The target is a YhcH/YjgK/YiaL family protein from Vibrio.

Target sequence: MLFGNVEQLDLIPYASNKLHSIIAEAIALVNENADGKYPLSDDETFVILVSAQTEPREQRMAEIHKKYVDVQIVLQGEECFGYSNRLAAEPSALVELENDLLLIDEVEQENFVDLHANDFVVFFPNQIHRPLCAVNQPQAVRKAIIKIPHHLLTAH

Starting binder sequence: GERRERDALIRAAYREAAEAAEELAGDEEGEEEDFLILVTYRRKGSDRQRRFGFRDPFPSEELAEAVAERLEERLSALGFYDIKVDIIKDFIV

Computed backbone of the complex, before any changes:
Amino acid sequence: MLFGNVEQLDLIPYASNKLHSIIAEAIALVNENADGKYPLSDDETFVILVSAQTEPREQRMAEIHKKYVDVQIVLQGEECFGYSNRLAAEPSALVELENDLLLIDEVEQENFVDLHANDFVVFFPNQIHRPLCAVNQPQAVRKAIIKIPHHLLTAH
Amino acid sequence: GERRERDALIRAAYREAAEAAEELAGDEEGEEEDFLILVTYRRKGSDRQRRFGFRDPFPSEELAEAVAERLEERLSALGFYDIKVDIIKDFIV
């Protein structure tokens, strides 16, 4: 898991140049486009621009993705994310899943981070996370969700 | 542990239900849409109500409903109870 701000990428210099360029490309789309799904320049990479409502964390399910690195950027409002550095399942047990998404309630050793405008998190494949939690009270949020095939970031 | 084994049973039941429903549907045509198939359940040995969900594309809501019905049957046979399977079109991941 990485936690940063799109205006302060120099604080995470060990993140790949590919990740930085993908974030910059996605941000360039934000101001010119309505909510929706948009392809990015790299093969199979795309961004989802979405408006949603945060909820009490007790009402949110946690998620696991296997195919994509998940970059979530708060554009307007605020969002709390649950996450864990513990595996919910062995990666080999997930390789046979036909879908990219698994939803579960329970998270071992869960931690929470609060995101404000221009903050982002990166969740890697197999890392459990709980999106759309309220920081304080349920509120509207607009965010960008970038889906990056994991092989684009593990090369070199 | 017991959580990982329970979750593995649910994943296997879903895969089998999806395969069975798709085989019966044959060459169903249509633009695929993403569905969330959300299972609420209990299991013997725990009073806790729990949830498990799958995101999958289907060419129709009818196929997603067939998967949900088969999933419920398989989970019931595996000792799960108080099973409810919901199908949701609009979701954020």

All structures and binding effects described here are inferred by computation, not observed in experiments.

## Step 1: Positions 51 and 91

The binder mutations p.Arg51Asn and p.Phe91Arg together have a negative predicted effect. In the starting design, our first reference, Arg51 on the binder's second strand lies against target Met61 and forms a salt bridge with target Asp105, while binder loop residue Phe91 grazes target Leu101. The variant cannot be placed reliably. Losing arginine's reach and charge may matter, but either mutation could be responsible.

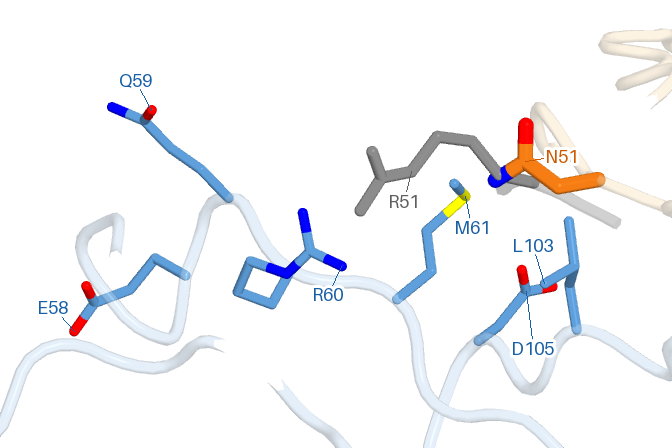
Binder p.Arg51Asn, with the old side chain gray, the new one orange and target residues, including Met61 and Asp105, blue. In every panel, a dashed line is a polar contact in that particular model; some don't hold up in repeat predictions, and the text doesn't count them.

## Step 2: Position 38

The mutation p.Leu38Ala is predicted to be strongly deleterious. Leu38, on the binder's first strand, rests against target Met61, and with alanine the model finds no dependable binding arrangement. A methyl group is probably too short to maintain this hydrophobic contact.

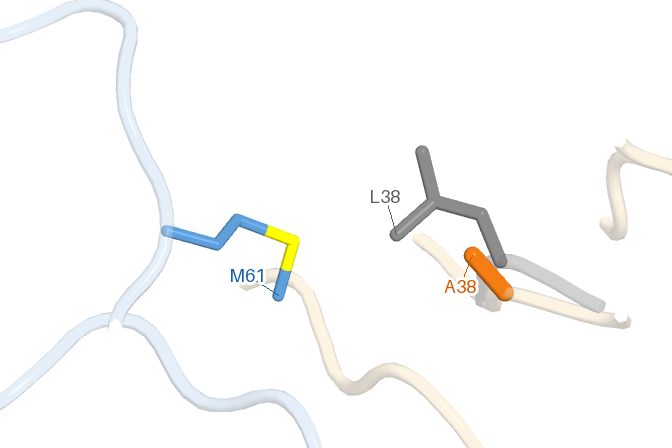
Binder p.Leu38Ala, laid onto the reference pose beside target Met61.

## Step 3: Position 52

With p.Phe52Met, the design is more likely to bind, by the model, and becomes the reference. Both side chains reach from the second strand to target Leu102 and Ile104. Flexible methionine may settle differently on this nonpolar patch. Contacts also appear elsewhere, including a hydrogen bond from binder Asp34 to target Asn99.

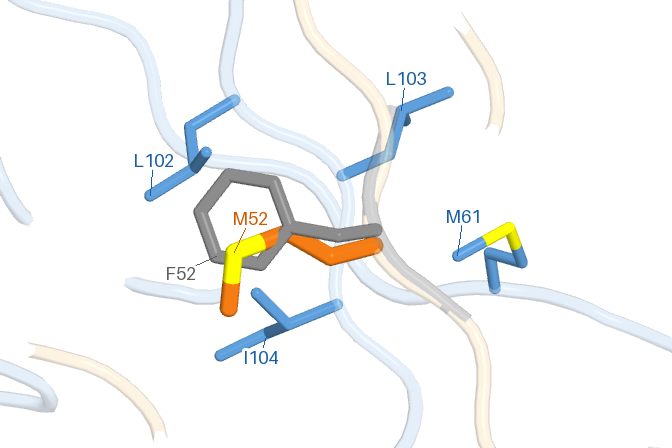
Binder p.Phe52Met near target Leu102 and Ile104.

## Step 4: Positions 52 and 56

Combining p.Met52Phe with p.Asp56Ala is predicted to be beneficial, and both are carried forward. The restored phenylalanine still meets target Leu102 and Ile104. Further along the strand, binder Asp56 sits near target Glu98, another negative charge, whereas alanine just brushes target Asn99. The new reference differs from the start only by p.Asp56Ala, so that mutation accounts for the gain over the start, plausibly by relieving repulsion.

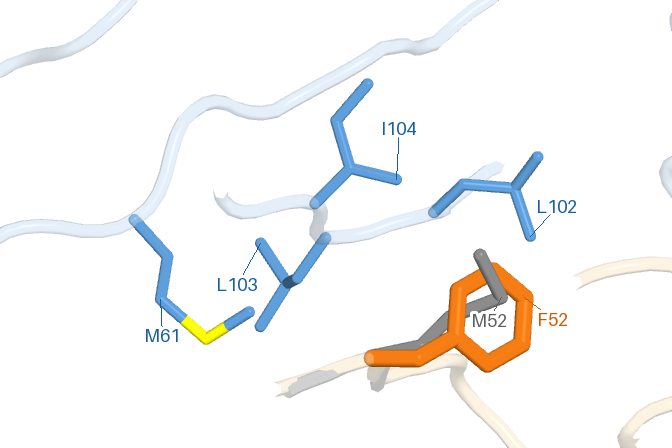
Binder p.Met52Phe near target Leu102 and Ile104.

## Step 5: Positions 51 and 52

For p.Arg51Tyr with p.Phe52Ala, the predicted effect is strongly negative. No convincing complex emerges. Tyrosine cannot reproduce the salt bridge to target Asp105, and alanine offers little to cover target Leu102 and Ile104, though this step cannot separate the two costs.

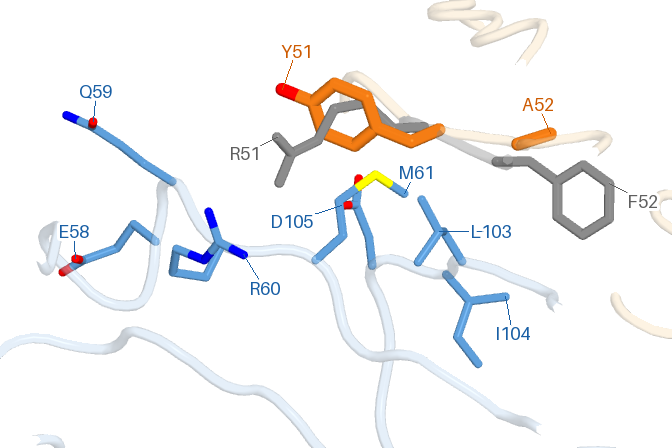
Binder p.Arg51Tyr and p.Phe52Ala, laid onto the reference pose near target Met61, Ile104 and Asp105.

## Step 6: Position 54

The mutation p.Phe54Tyr makes binding less likely, by the model. Either ring on the second strand only skims target Leu101 and Leu102, so local contacts do not explain the decline. Farther away, binder Arg3 and Arg4 lose hydrogen bonds to the target backbone, although other polar contacts form.

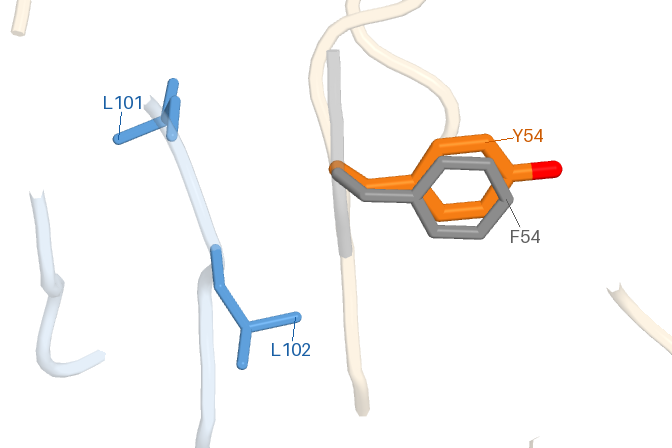
Binder p.Phe54Tyr beside target Leu101 and Leu102.

## Step 7: Positions 7 and 11

Together, p.Asp7Glu and p.Arg11Leu in the binder's first helix are predicted to be neutral, and the reference stands. Either acid at position 7 makes only marginal contact with target Ile104. Leucine gives up arginine's hydrogen bond to the backbone of target Glu96 and finds no lasting partner, suggesting that this bond is dispensable.

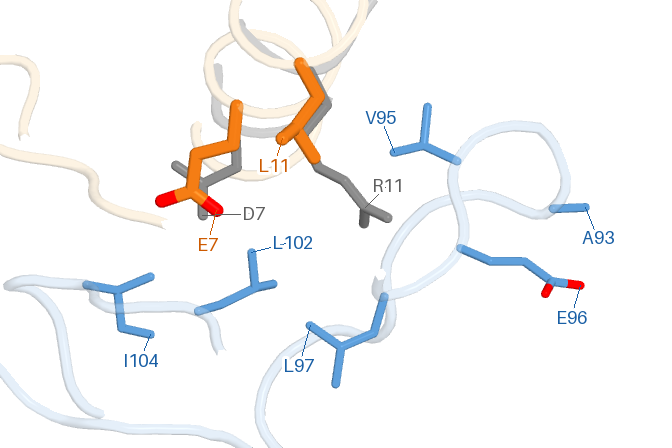
Binder p.Asp7Glu and p.Arg11Leu with target Glu96, Leu97 and Ile104.

## Step 8: Positions 52 and 54

Pairing p.Phe52Ala with p.Phe54Tyr is predicted to be highly deleterious. The binder no longer has a well-defined place on the target. Since the tyrosine alone does less harm in step 6, the further damage probably reflects lost hydrophobic contact between binder position 52 and target Leu102 and Ile104.

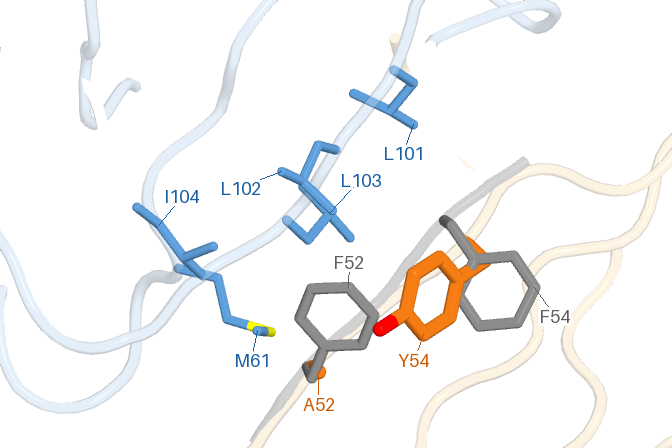
Binder p.Phe52Ala and p.Phe54Tyr along target residues Leu101 to Ile104.

## Step 9: Position 54

The predicted effect of p.Phe54Ile is negative. Isoleucine exchanges glancing contacts with target Leu101 and Leu102 for a firmer one with target Leu97. As in step 6, however, binder Arg3 and Arg4 lose hydrogen bonds to the backbone of target Ala88 and Leu87. Phenylalanine may therefore help indirectly, by positioning the binder's first helix.

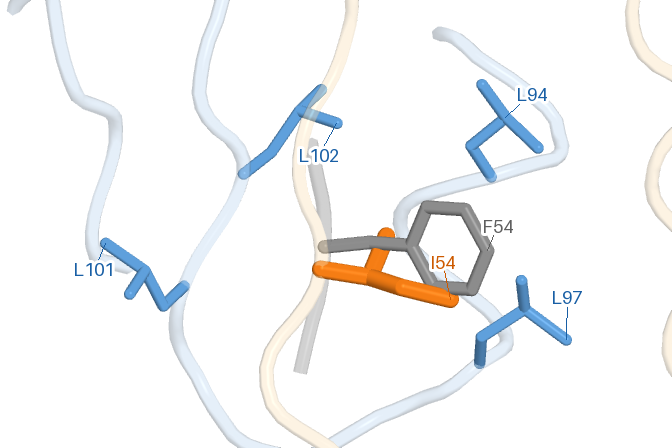
Binder p.Phe54Ile among target Leu94, Leu97, Leu101 and Leu102.

## Step 10: Position 55

A design carrying p.Arg55Trp is far less likely to bind, by the model. Binder Arg55, on the second strand, lies along target Asn99 and Leu101 and hydrogen-bonds to the backbone of both. With tryptophan, the binder's placement becomes uncertain. The broad, rigid ring may not fit where a slender chain lets the backbones approach.

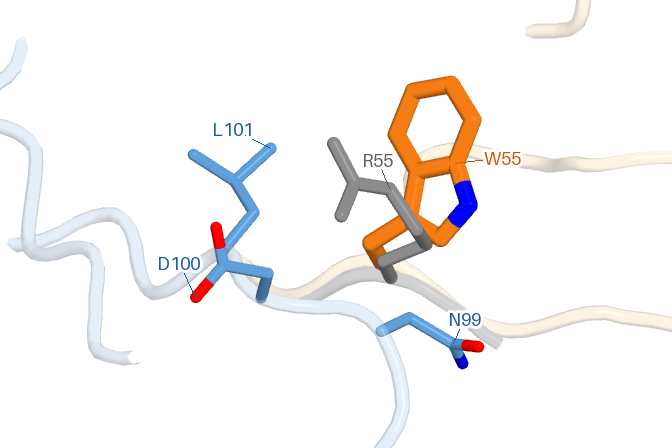
Binder p.Arg55Trp beside target Asn99, Asp100 and Leu101.

## Step 11: Positions 11 and 19

The first-helix mutations p.Arg11Leu and p.Glu19Ala have a positive predicted effect, and both enter the reference. Binder position 11 trades its hydrogen bond to the backbone of target Glu96 for hydrophobic contact with target Leu97. Binder position 19 has no stable target partner before or after. It is tempting to credit leucine, but it also belongs to the neutral pair in step 7, and neither mutation is tested alone.

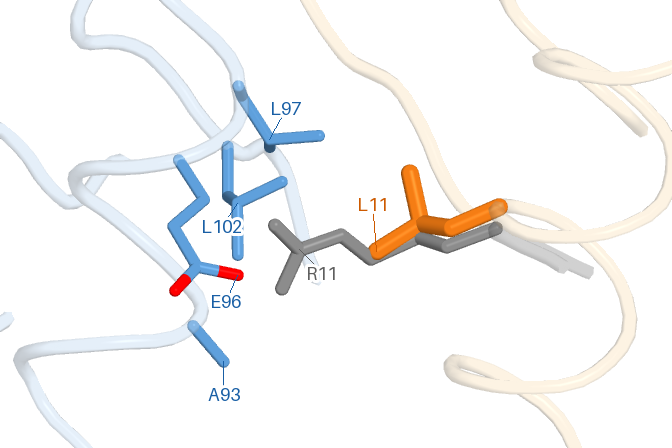
Binder p.Arg11Leu near target Ala93, Glu96 and Leu97.

## Step 12: Position 55

The mutation p.Arg55Lys is predicted to be neutral and is not kept. Lysine still lies along target Asn99 and Leu101 and hydrogen-bonds to the former. Read alongside step 10, this suggests that the site suits a long, flexible, positive side chain without requiring arginine itself.

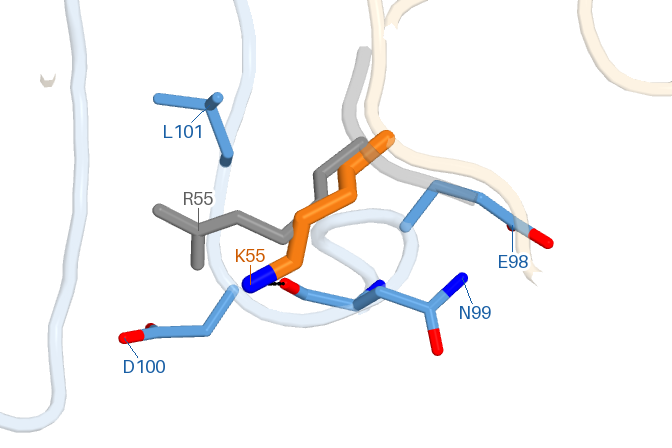
Binder p.Arg55Lys beside target Asn99 and Leu101.

## Step 13: Position 4

By the model, p.Arg4Ala makes binding more likely, and it joins the reference. This first-helix position loses a salt bridge to target Glu90 and instead nestles against target Ala89 and Glu90. Exposed salt bridges often contribute little because water competes for both charges, so a compact fit may be worth more here.

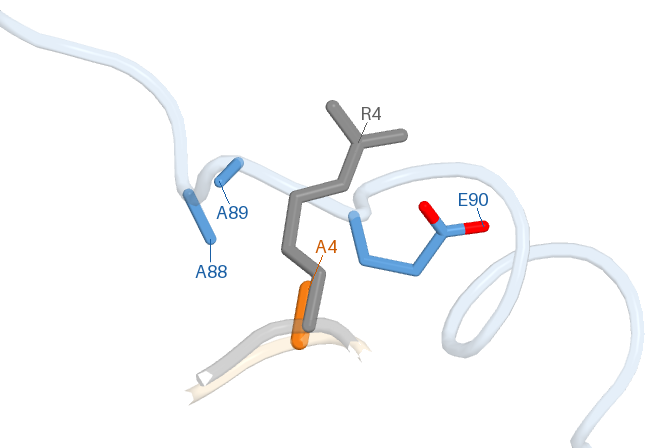
Binder p.Arg4Ala next to target Ala88, Ala89 and Glu90.

## Step 14: Position 42

The predicted effect of p.Arg42Lys is negligible, so the reference is unchanged. Neither side chain at this binder loop position engages the target consistently, and the positive charge is conserved.

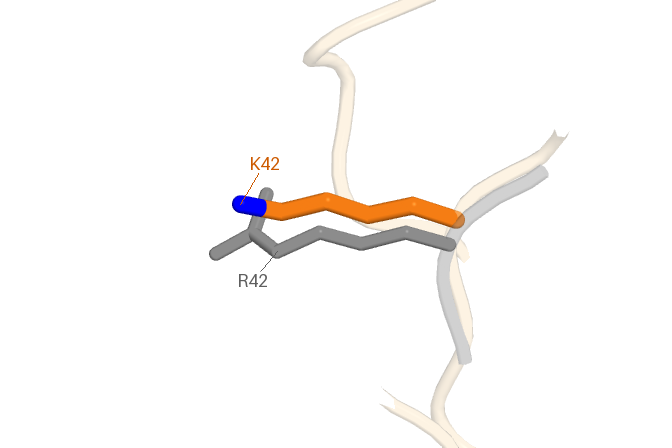
Binder p.Arg42Lys, with no target residue close enough to be drawn.

## Step 15: Position 6

With p.Arg6Leu, binding is about as likely as before, by the model, and arginine stays. Leucine on the first helix forfeits a salt bridge to target Glu106, but binder Arg3 and Arg48 form their own with that glutamate. Nearby charges appear able to stand in for one another.

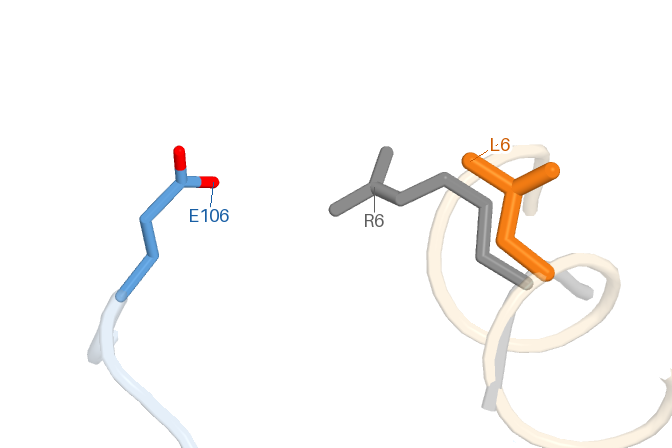
Binder p.Arg6Leu near target Glu106.

## Step 16: Position 52

The mutation p.Phe52Pro is predicted to be severely deleterious. The model cannot settle on a bound arrangement. Proline removes the aromatic ring that covers target Leu102 and Ile104. It also constrains the backbone and lacks an amide hydrogen, so it may distort the strand where binder Gly53 pairs with target Leu103.

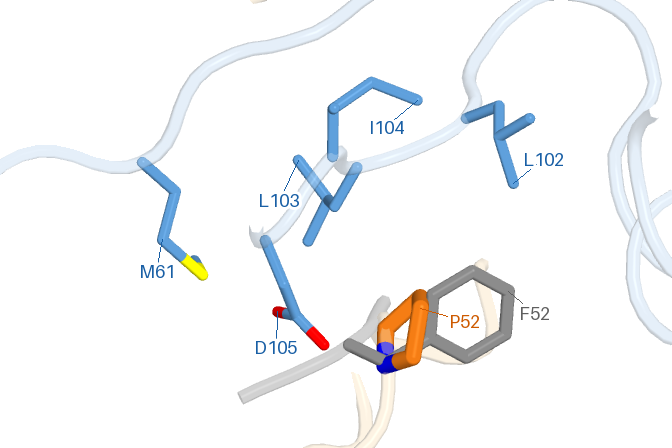
Binder p.Phe52Pro beside target Leu102, Leu103 and Ile104.

## Step 17: Position 7

For p.Asp7Asn, the predicted effect is positive, and the mutation is retained. Aspartate on the first helix only grazes target Ile104, whereas asparagine hydrogen-bonds to target Glu90. An amide can donate a hydrogen bond to a carboxylate that another acid would repel, which may explain the gain. Binder Arg3 also gains a salt bridge to target Glu90, while binder Arg6 and Arg51 lose their bridges to target Glu106 and Asp105.

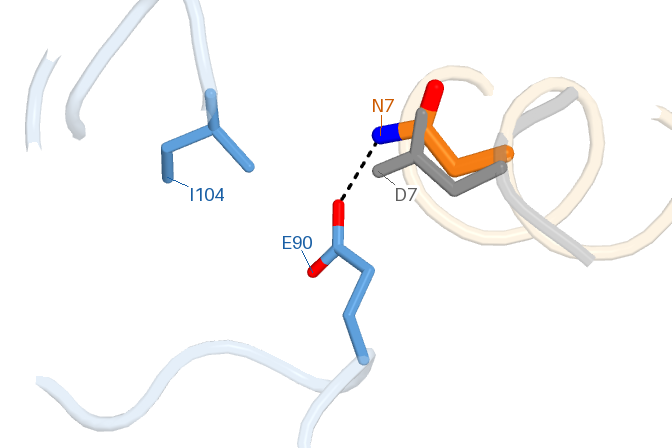
Binder p.Asp7Asn with target Glu90 and Ile104.

## Step 18: Position 52

Introducing p.Phe52Trp makes the design much less likely to bind, by the model. Tryptophan keeps contact with target Leu102 and reaches target Ala93, but both it and binder Arg3 lose touch with target Ile104. The larger ring probably fits poorly in a space that accommodates phenylalanine or methionine.

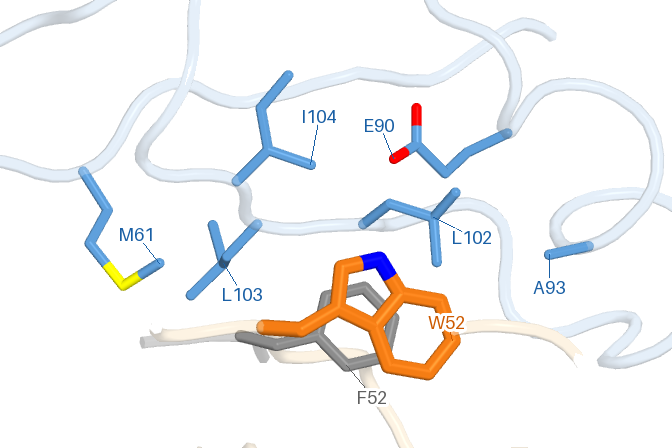
Binder p.Phe52Trp among target Ala93, Leu102 and Ile104.

## The resulting design

The best design is the reference from step 17, which is far more likely to bind than the start, by the model. It carries p.Arg4Ala, p.Asp7Asn, p.Arg11Leu, p.Glu19Ala and p.Asp56Ala, and its interface is predicted with confidence.

Final binder sequence: GERAERNALILAAYREAAAAAEELAGDEEGEEEDFLILVTYRRKGSDRQRRFGFRAPFPSEELAEAVAERLEERLSALGFYDIKVDIIKDFIV

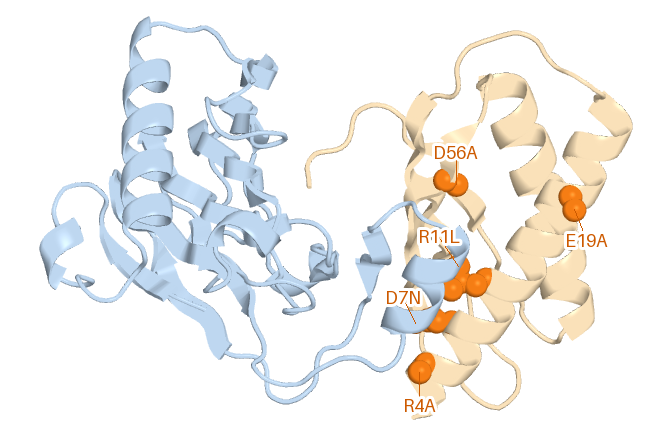
The final complex, with the target pale blue, the binder pale orange and side chains that differ from the start as orange spheres.

The predictions favor a binder whose second strand pairs with the target's, through backbone hydrogen bonds from binder Gly53 and Arg55 to target Leu103 and Leu101. Around this pairing, they favor phenylalanine or methionine at binder position 52 against target Leu102 and Ile104, leucine at 38 against target Met61, phenylalanine at 54, and arginine or lysine at 55. Binder Arg51 also seems worth keeping, though it is never mutated alone.

On the binder's first helix, the model prefers small Ala4 and neutral, hydrogen-bonding Asn7 facing target Glu90, while binder Leu11 and Ala19 are supported only as a pair. The predictions argue against an acid at binder position 56 near target Glu98, alanine at 38 or 52, proline at 52, and tryptophan at 52 or 55.